Q: A cysteine sits in a loop at the site of interest on human nucleoredoxin-like protein 2 (NXNL2). The binder is an antibody Fv.

Target: MVDILGERHLVTCKGATVEAEAALQNKVVALYFAAARCAPSRDFTPLLCDFYTALVAEARRPAPFEVVFVSADGSSQEMLDFMRELHGAWLALPFHDPYRHELRKRYNVTAIPKLVIVKQNGEVITNKGRKQIRERGLACFQDWVEAADIFQNFSV

Starting design: VH: QVQLVQSGAEVKKPGSSVKVSCKASGGTFSSYAIHWVRQAPGQGLEWMGEIIPIFGTADYNQRFKGRVTITADESTSTAYMELSSLRSEDTAVYYCARDSEYYDYAFDIWGQGTLVTVSS VL: DIVMTQTPLSLSVTPGQPASISCRSSQSLLYSDGETYLHWYLQKPGQSPQLLIYEVSNRFSGVPDRFSGSGSGTDFTLKISRVEAEDVGVYYCMQSTEYPWTFGQGTKLEIK

Predicted starting complex, target first:
Amino acid sequence: MVDILGERHLVTCKGATVEAEAALQNKVVALYFAAARCAPSRDFTPLLCDFYTALVAEARRPAPFEVVFVSADGSSQEMLDFMRELHGAWLALPFHDPYRHELRKRYNVTAIPKLVIVKQNGEVITNKGRKQIRERGLACFQDWVEAADIFQNFSV
Amino acid sequence: QVQLVQSGAEVKKPGSSVKVSCKASGGTFSSYAIHWVRQAPGQGLEWMGEIIPIFGTADYNQRFKGRVTITADESTSTAYMELSSLRSEDTAVYYCARDSEYYDYAFDIWGQGTLVTVSS
Amino acid sequence: DIVMTQTPLSLSVTPGQPASISCRSSQSLLYSDGETYLHWYLQKPGQSPQLLIYEVSNRFSGVPDRFSGSGSGTDFTLKISRVEAEDVGVYYCMQSTEYPWTFGQGTKLEIK
């Protein structure tokens, strides 16, 4: 993730800080643009949580998949409350990191919620991750991992 | 059902400014981009710029940068486009339009249009 | 800027006959995600534009199946299998692959 998140730090829902490169290396990365006060975001987040949990948290061999939440919330507290209430055990850009705005522009995010699936170099695999999860469920991840050219043994 | 309702027609003098409003009703406002597209009499469509209200930031077609300001007010579900230093060639119908995540970057809903006439 | 070129600019069709409108872009509309962001709109007389086809070939809700879209790369086509009186208006293609978003010049469809 050197091209888009390289030397940055990410946060967990419990407030721990992790290095982006270490946390995201050799994974399919989903950039999740959302906000707590956005009703469609609140509707989709539990579905994304179920998807993530099945691939990563409850799988016998966790899939090489990570979500990075890019918040459009109005305050750090709104962002944290949203993550604690509805999110899975994934990562986020810190609320005060101005790079949140640069990522929105880079990936041309014109509406939220938006789930953009990217390769290690930041290249887009799909900007329709939300739609694909709704229509195909877990099956869509196989296409993403194949496009990302990541070879790994995992169970889905 | 979502509708975009625009402010009424305006007649302006060269050198002045106009501010057109676009109010969303019947659905969500803040999480969708609102775009502005204009159409001169007998002419085609021209994209002017966009705003995503929840982000509060706008992006502009470079040929209008410096003259156009696009804003949004979430509390009233209303977007605004202000065009300054008006010229006679700015006479056009100004549309607001919404793109939708489901139709990714297509305009699924359009306002009724606002005629702005710039005459000396 | 991506230039969108429509042909023909005007089309006169007898009711019940087919119609075809071409749209060509100055560069590929294929985005890095494998999708092509090319859309078609109809502006009926005195009305706002309305979405007909999104992402090359997908009909918008309520659009009759006599409308179809096709194409790839730089060459795209809108077809109407049997033109009806209600199809009168100006047809626009639009690309949203790259900023600024740009429209074709329009194709005016008239009933003969």

How should I read its mutants?

A: Every structure and outcome here is computed, not measured in an experiment. Each mutant is compared with the working design, the best so far. Binder residues carry HC or LC for heavy or light chain, and all others are the target's. Numbering is sequential along each chain.

Q: Is HC Y105W likely to strengthen binding?

A: Yes, the predicted gain is large, and this becomes the working design. The starting antibody has no reliable placement. With tryptophan in CDR-H3 it settles: HC Trp105 lies against Asn108 and Thr110, hydrogen bonding to the Asn108 backbone and to Thr110. Its indole, offering both surface and a hydrogen bond donor, plausibly suits this polar loop.

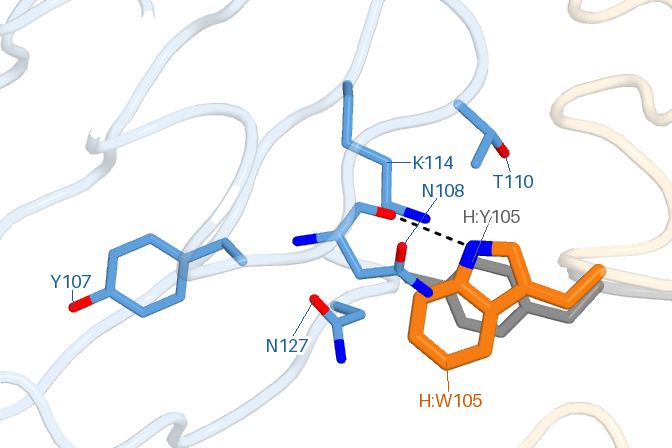
HC Y105W, with the old side chain gray, the new one orange, and target Tyr107, Asn108, Thr110, Lys114 and Asn127 blue. The close-ups each come from a single predicted structure, whose polar contacts are dashed; the text follows the consensus of the predictions, so the two can differ.

Q: Will the target be bound less tightly after HC A33Q/F55A with LC Y99Q?

A: Yes, far less tightly in the prediction, so these are dropped. HC Ala33 had paired backbones with Thr110, HC Phe55 had rested on Ala72, Arg104, Val109 and Ile112, and LC Tyr99 had hydrogen bonded to Asn108. No dependable pose remains. Crowding or lost aromatic packing could be responsible, but neither is isolated.

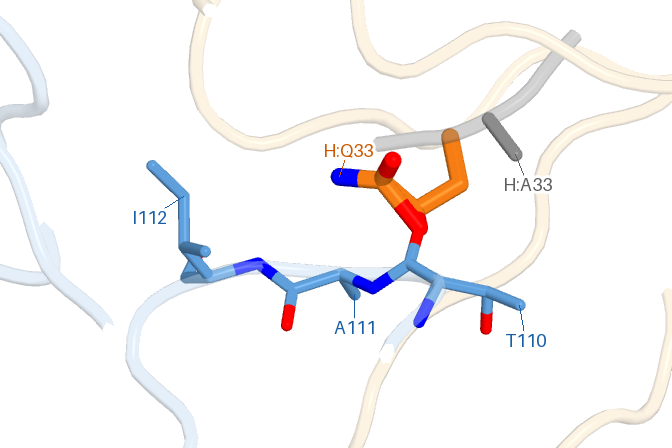
HC A33Q with target Thr110, Ala111 and Ile112.

Q: Would HC W105N with LC D33Q likely compromise the binder's hold?

A: Unlikely; the predicted hold stays about the same, and the working design stands. HC Asn105 keeps the Thr110 hydrogen bond but loses tryptophan's packing. LC Gln33 gives up Val124 and Asn127, only grazing Lys119 and Ile125. Gains elsewhere, including a salt bridge from HC Glu50 to Arg104, may compensate. A large ring at HC 105 thus seems dispensable here.

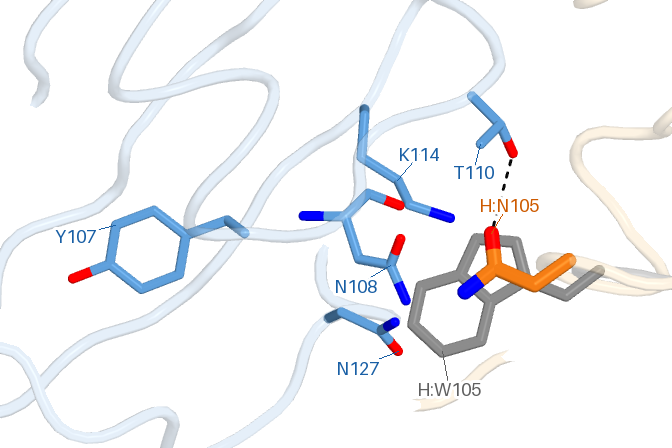
HC W105N with target Asn108, Thr110 and Lys114.

Q: Does HC D104E with LC Y99W/W101Y raise, lower or preserve binding?

A: It raises predicted binding slightly, and all are kept. LC Tyr101 makes a hydrogen bond to Asn108 where tryptophan had no lasting contact, while LC Trp99 preserves its predecessor's contacts there. HC Glu104 keeps the Lys114 salt bridge but loses Lys128. The added hydroxyl may help, though its share is uncertain.

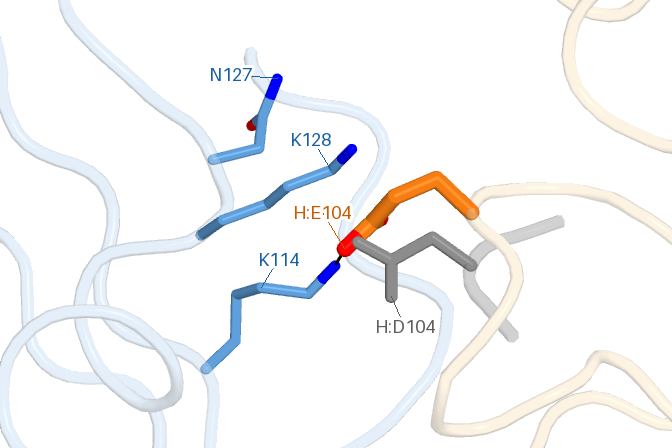
HC D104E with target Lys114, Asn127 and Lys128.

Q: Is HC A33N/F55I/D59W with LC Y101N likely to strengthen binding?

A: No, predicted binding is far weaker, and the set is discarded. The antibody cannot be placed with confidence. The mutations replace the residue fitted against Thr110, the ring beside Ala72, the acid paired with Arg104 and Lys105, and the tyrosine bonded to Asn108. Any of these could matter.

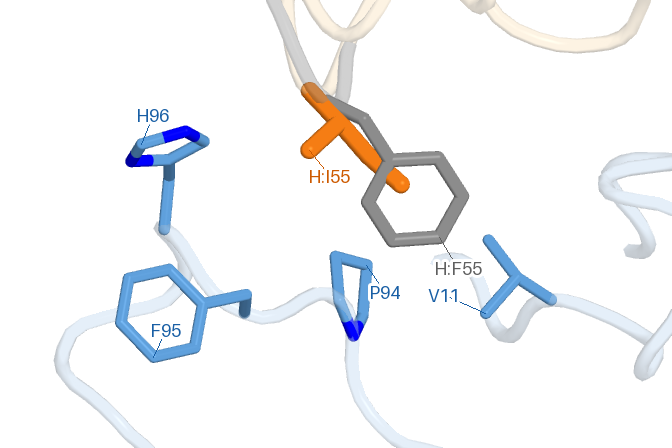
HC F55I, with the old binder laid onto the new pose, near target Val11, Pro94, Phe95 and His96.

Q: Will the target be bound less tightly after HC Y102E/Y103S/E104D with LC W99Y?

A: No, more tightly by prediction, making this the working design. Restored HC Asp104 bridges to Lys128 as well as Lys114, so the shorter acid may fit these lysines better. HC Glu102 and HC Ser103 make no persistent contact, and the tyrosines they replace made little or none. LC Tyr99 touches Asn108 without the earlier hydrogen bond. Elsewhere, HC Ile54 gains Cys38 while HC Asp59 loses its salt bridges.

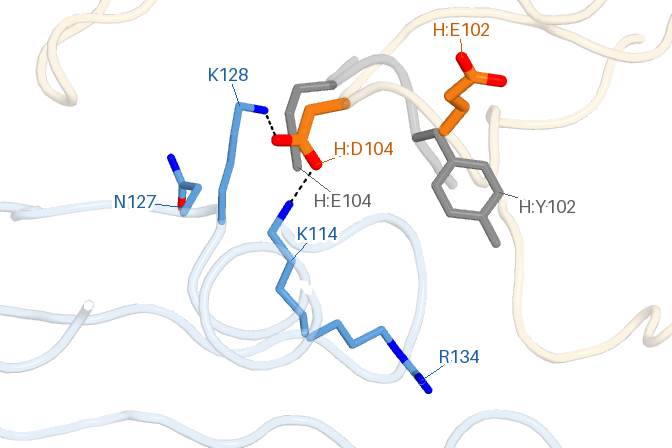
HC Y102E/E104D with target Lys114, Asn127, Lys128 and Arg134.

Q: Would HC F55Y/W105T likely compromise the hold?

A: Yes, the modelled hold is far weaker, so neither is kept. HC Tyr55 retains most of phenylalanine's contacts but loses Val109. HC Thr105 only brushes Asn108 and Thr110, without tryptophan's backbone hydrogen bond. Threonine may be too short to bond with this loop as tryptophan and asparagine do, or the tyrosine hydroxyl may fit poorly.

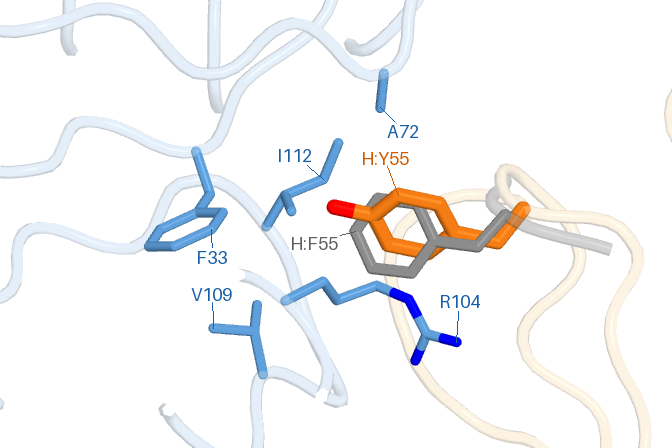
HC F55Y with target Phe33, Ala72, Arg104, Val109 and Ile112.

Q: Does HC S31V/I54E raise, lower or preserve binding?

A: It lowers predicted binding sharply, and the working design stays. HC Ser31 had paired backbones with Ile112, and HC Ile54 had nestled against Ala35, Arg37, Cys38 and Ile112. Now the pose shifts: HC Val31 meets Ala72, Arg104 and Ile112, while HC Glu54 bonds to His101 and Arg104. A new salt bridge apparently cannot replace the original fit.

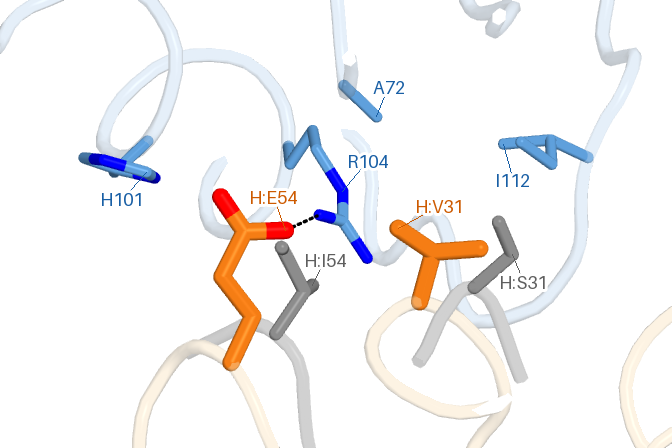
HC S31V/I54E, with the old binder laid onto the new pose, near target Ala72, His101, Arg104 and Ile112.

Q: Is HC G27Y/S103G with LC Y99W likely to strengthen binding?

A: Yes, stronger binding is predicted, and all carry forward. Neither HC position holds a contact before or after, and LC Trp99 lies against Asn108 as tyrosine did, so their own contacts do not explain the gain. It may be indirect: HC Asp59 regains its Arg104 salt bridge, HC Thr28 reaches Cys38, and HC Asp99 meets Thr110.

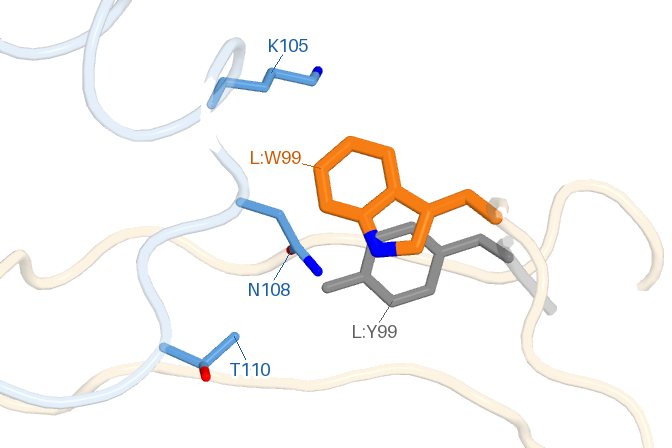
LC Y99W with target Lys105, Asn108 and Thr110.

Q: Will the target be bound less tightly after HC E50S/I54E with LC D33R/E55W/Y101K?

A: Yes, far less tightly as modelled, so none is adopted. LC Trp55 touches Lys128 but forfeits the salt bridge, and LC Arg33 leaves Val124 and Asn127 for Ala147. LC Lys101 still bonds to Asn108, while HC Ser50 loses only marginal contacts. HC Glu54 gains an Arg37 salt bridge but loses Cys38 and Ala72. Added positive charge facing a basic surface may hurt, as may the lost nonpolar packing.

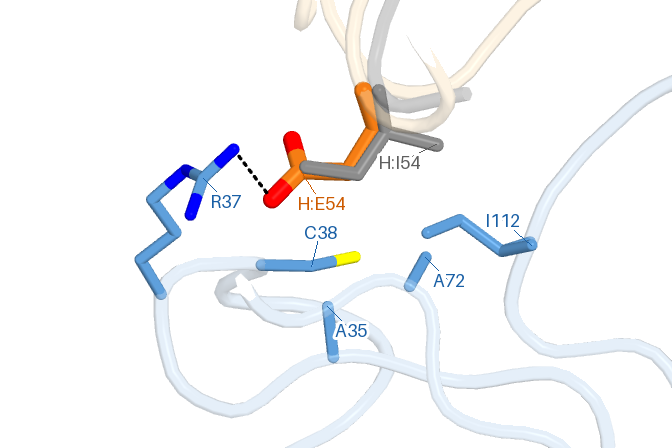
HC I54E with target Ala35, Arg37, Cys38, Ala72 and Ile112.

Q: Would HC T57E with LC S32K/E98Q likely compromise the hold?

A: Unlikely; the computed hold is about equal, and the working design is unchanged. Where threonine skimmed Arg104, HC Glu57 forms a salt bridge and also hydrogen bonds to His101. LC Lys32 meets Val124 more fully than serine did and bonds to the Arg106 backbone. LC 98 stays out of contact. The contacts do not explain why no gain follows.

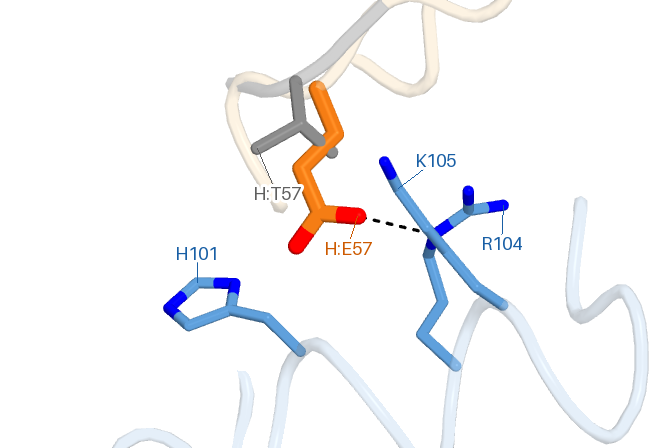
HC T57E with target His101, Arg104 and Lys105.

Q: Does HC A33T/E50H with LC Y31L/E35D/W99D raise, lower or preserve binding?

A: It greatly lowers predicted binding and is set aside. No trustworthy pose emerges. HC Glu50 and LC Tyr31 had only glancing contacts, whereas LC Glu35 leaned on Lys128 and LC Trp99 on Asn108. Branched HC Thr33 might disturb alanine's backbone pairing with Thr110, but the cause cannot be singled out.

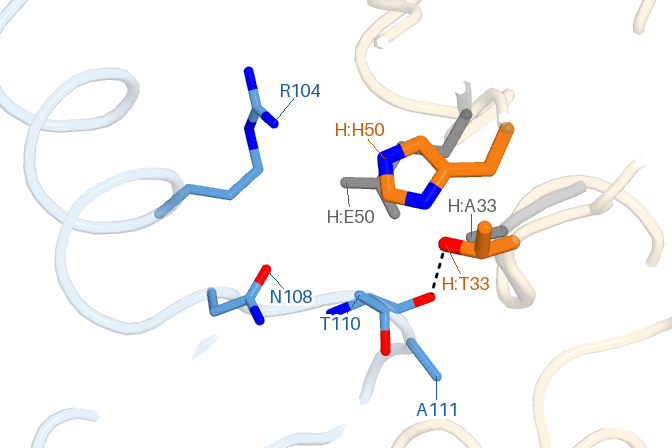
HC A33T/E50H with target Arg104, Asn108, Thr110 and Ala111.

Q: Is HC T28D/F55W/T57E/S100T with LC E98H likely to strengthen binding?

A: Yes, predicted binding improves, and this becomes the working design. HC Trp55 keeps Ala72 and Arg104, releases Ile112, and spreads onto Phe33, Ser71, Arg100 and His101. HC Glu57 again bonds to His101 and Arg104. HC Asp28 keeps Pro40 but loses Cys38, HC Thr100 grazes Ala111, and LC His98 remains unengaged. The broader ring is a plausible contributor, although no mutant tests it alone.

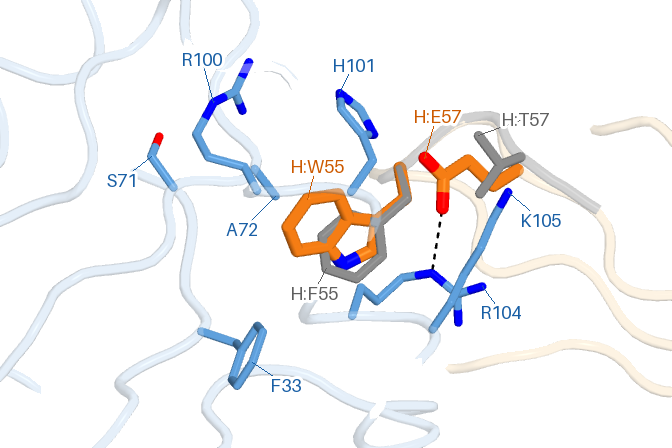
HC F55W/T57E with target Phe33, Ser71, Ala72, Arg100, His101 and Arg104.

Q: Will the target be bound less tightly after HC T100S with LC T97Y/H98Q?

A: No, about equally tightly by prediction, so the working design stands. None of these positions engages the target firmly before or after. Lys114 exchanges hydrogen bonds with the CDR-H3 backbone for a salt bridge to HC Asp104, perhaps an even trade.

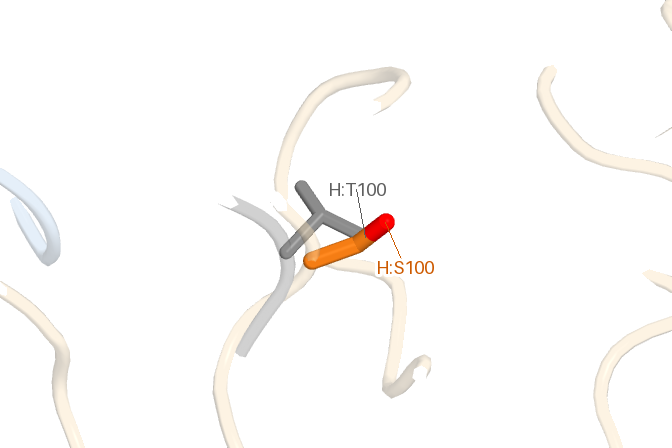
HC T100S, with no target residue close enough to draw.

Q: Which design is best overall?

A: The one carrying HC G27Y/T28D/F55W/T57E/S100T/Y102E/Y103G/Y105W and LC E98H/Y99W/W101Y. It is predicted to bind far better than the start, with a confidently modelled interface.

Its sequence: VH: QVQLVQSGAEVKKPGSSVKVSCKASGYDFSSYAIHWVRQAPGQGLEWMGEIIPIWGEADYNQRFKGRVTITADESTSTAYMELSSLRSEDTAVYYCARDTEEGDWAFDIWGQGTLVTVSS VL: DIVMTQTPLSLSVTPGQPASISCRSSQSLLYSDGETYLHWYLQKPGQSPQLLIYEVSNRFSGVPDRFSGSGSGTDFTLKISRVEAEDVGVYYCMQSTHWPYTFGQGTKLEIK

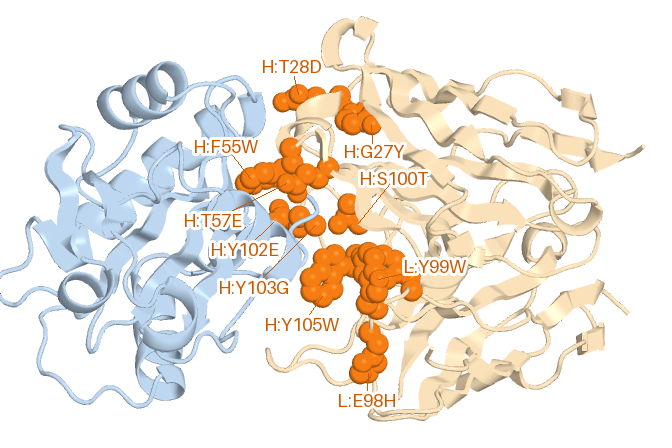
The final complex, with the target pale blue, the binder pale orange, and side chains that differ from the start as orange spheres.

Q: What does this target want from a binder?

A: The predictions favor backbone pairing with Ile112 and Thr110 through small HC Ser31 and HC Ala33, beside nonpolar HC Ile54 on the Cys38 patch and broad, aromatic HC Trp55 near Ala72. Around Asn108 they favor hydrogen bonding side chains, LC Tyr101 and HC Trp105. Only the latter's benefit is isolated, and asparagine there also appears tolerable.

They also favor acids facing the basic rim: HC Glu57 and HC Asp59 at Arg104, HC Glu74 at Arg37, HC Glu102 at Arg134, and HC Asp104 and LC Glu55 at Lys128.

They disfavor mutants that enlarge HC 33, put glutamate at HC 54, remove the ring at HC 55, combine HC Tyr55 with HC Thr105, or make the LC more positive opposite Asn127 and Lys128. Each warning comes from combined mutations, so individual blame remains an inference.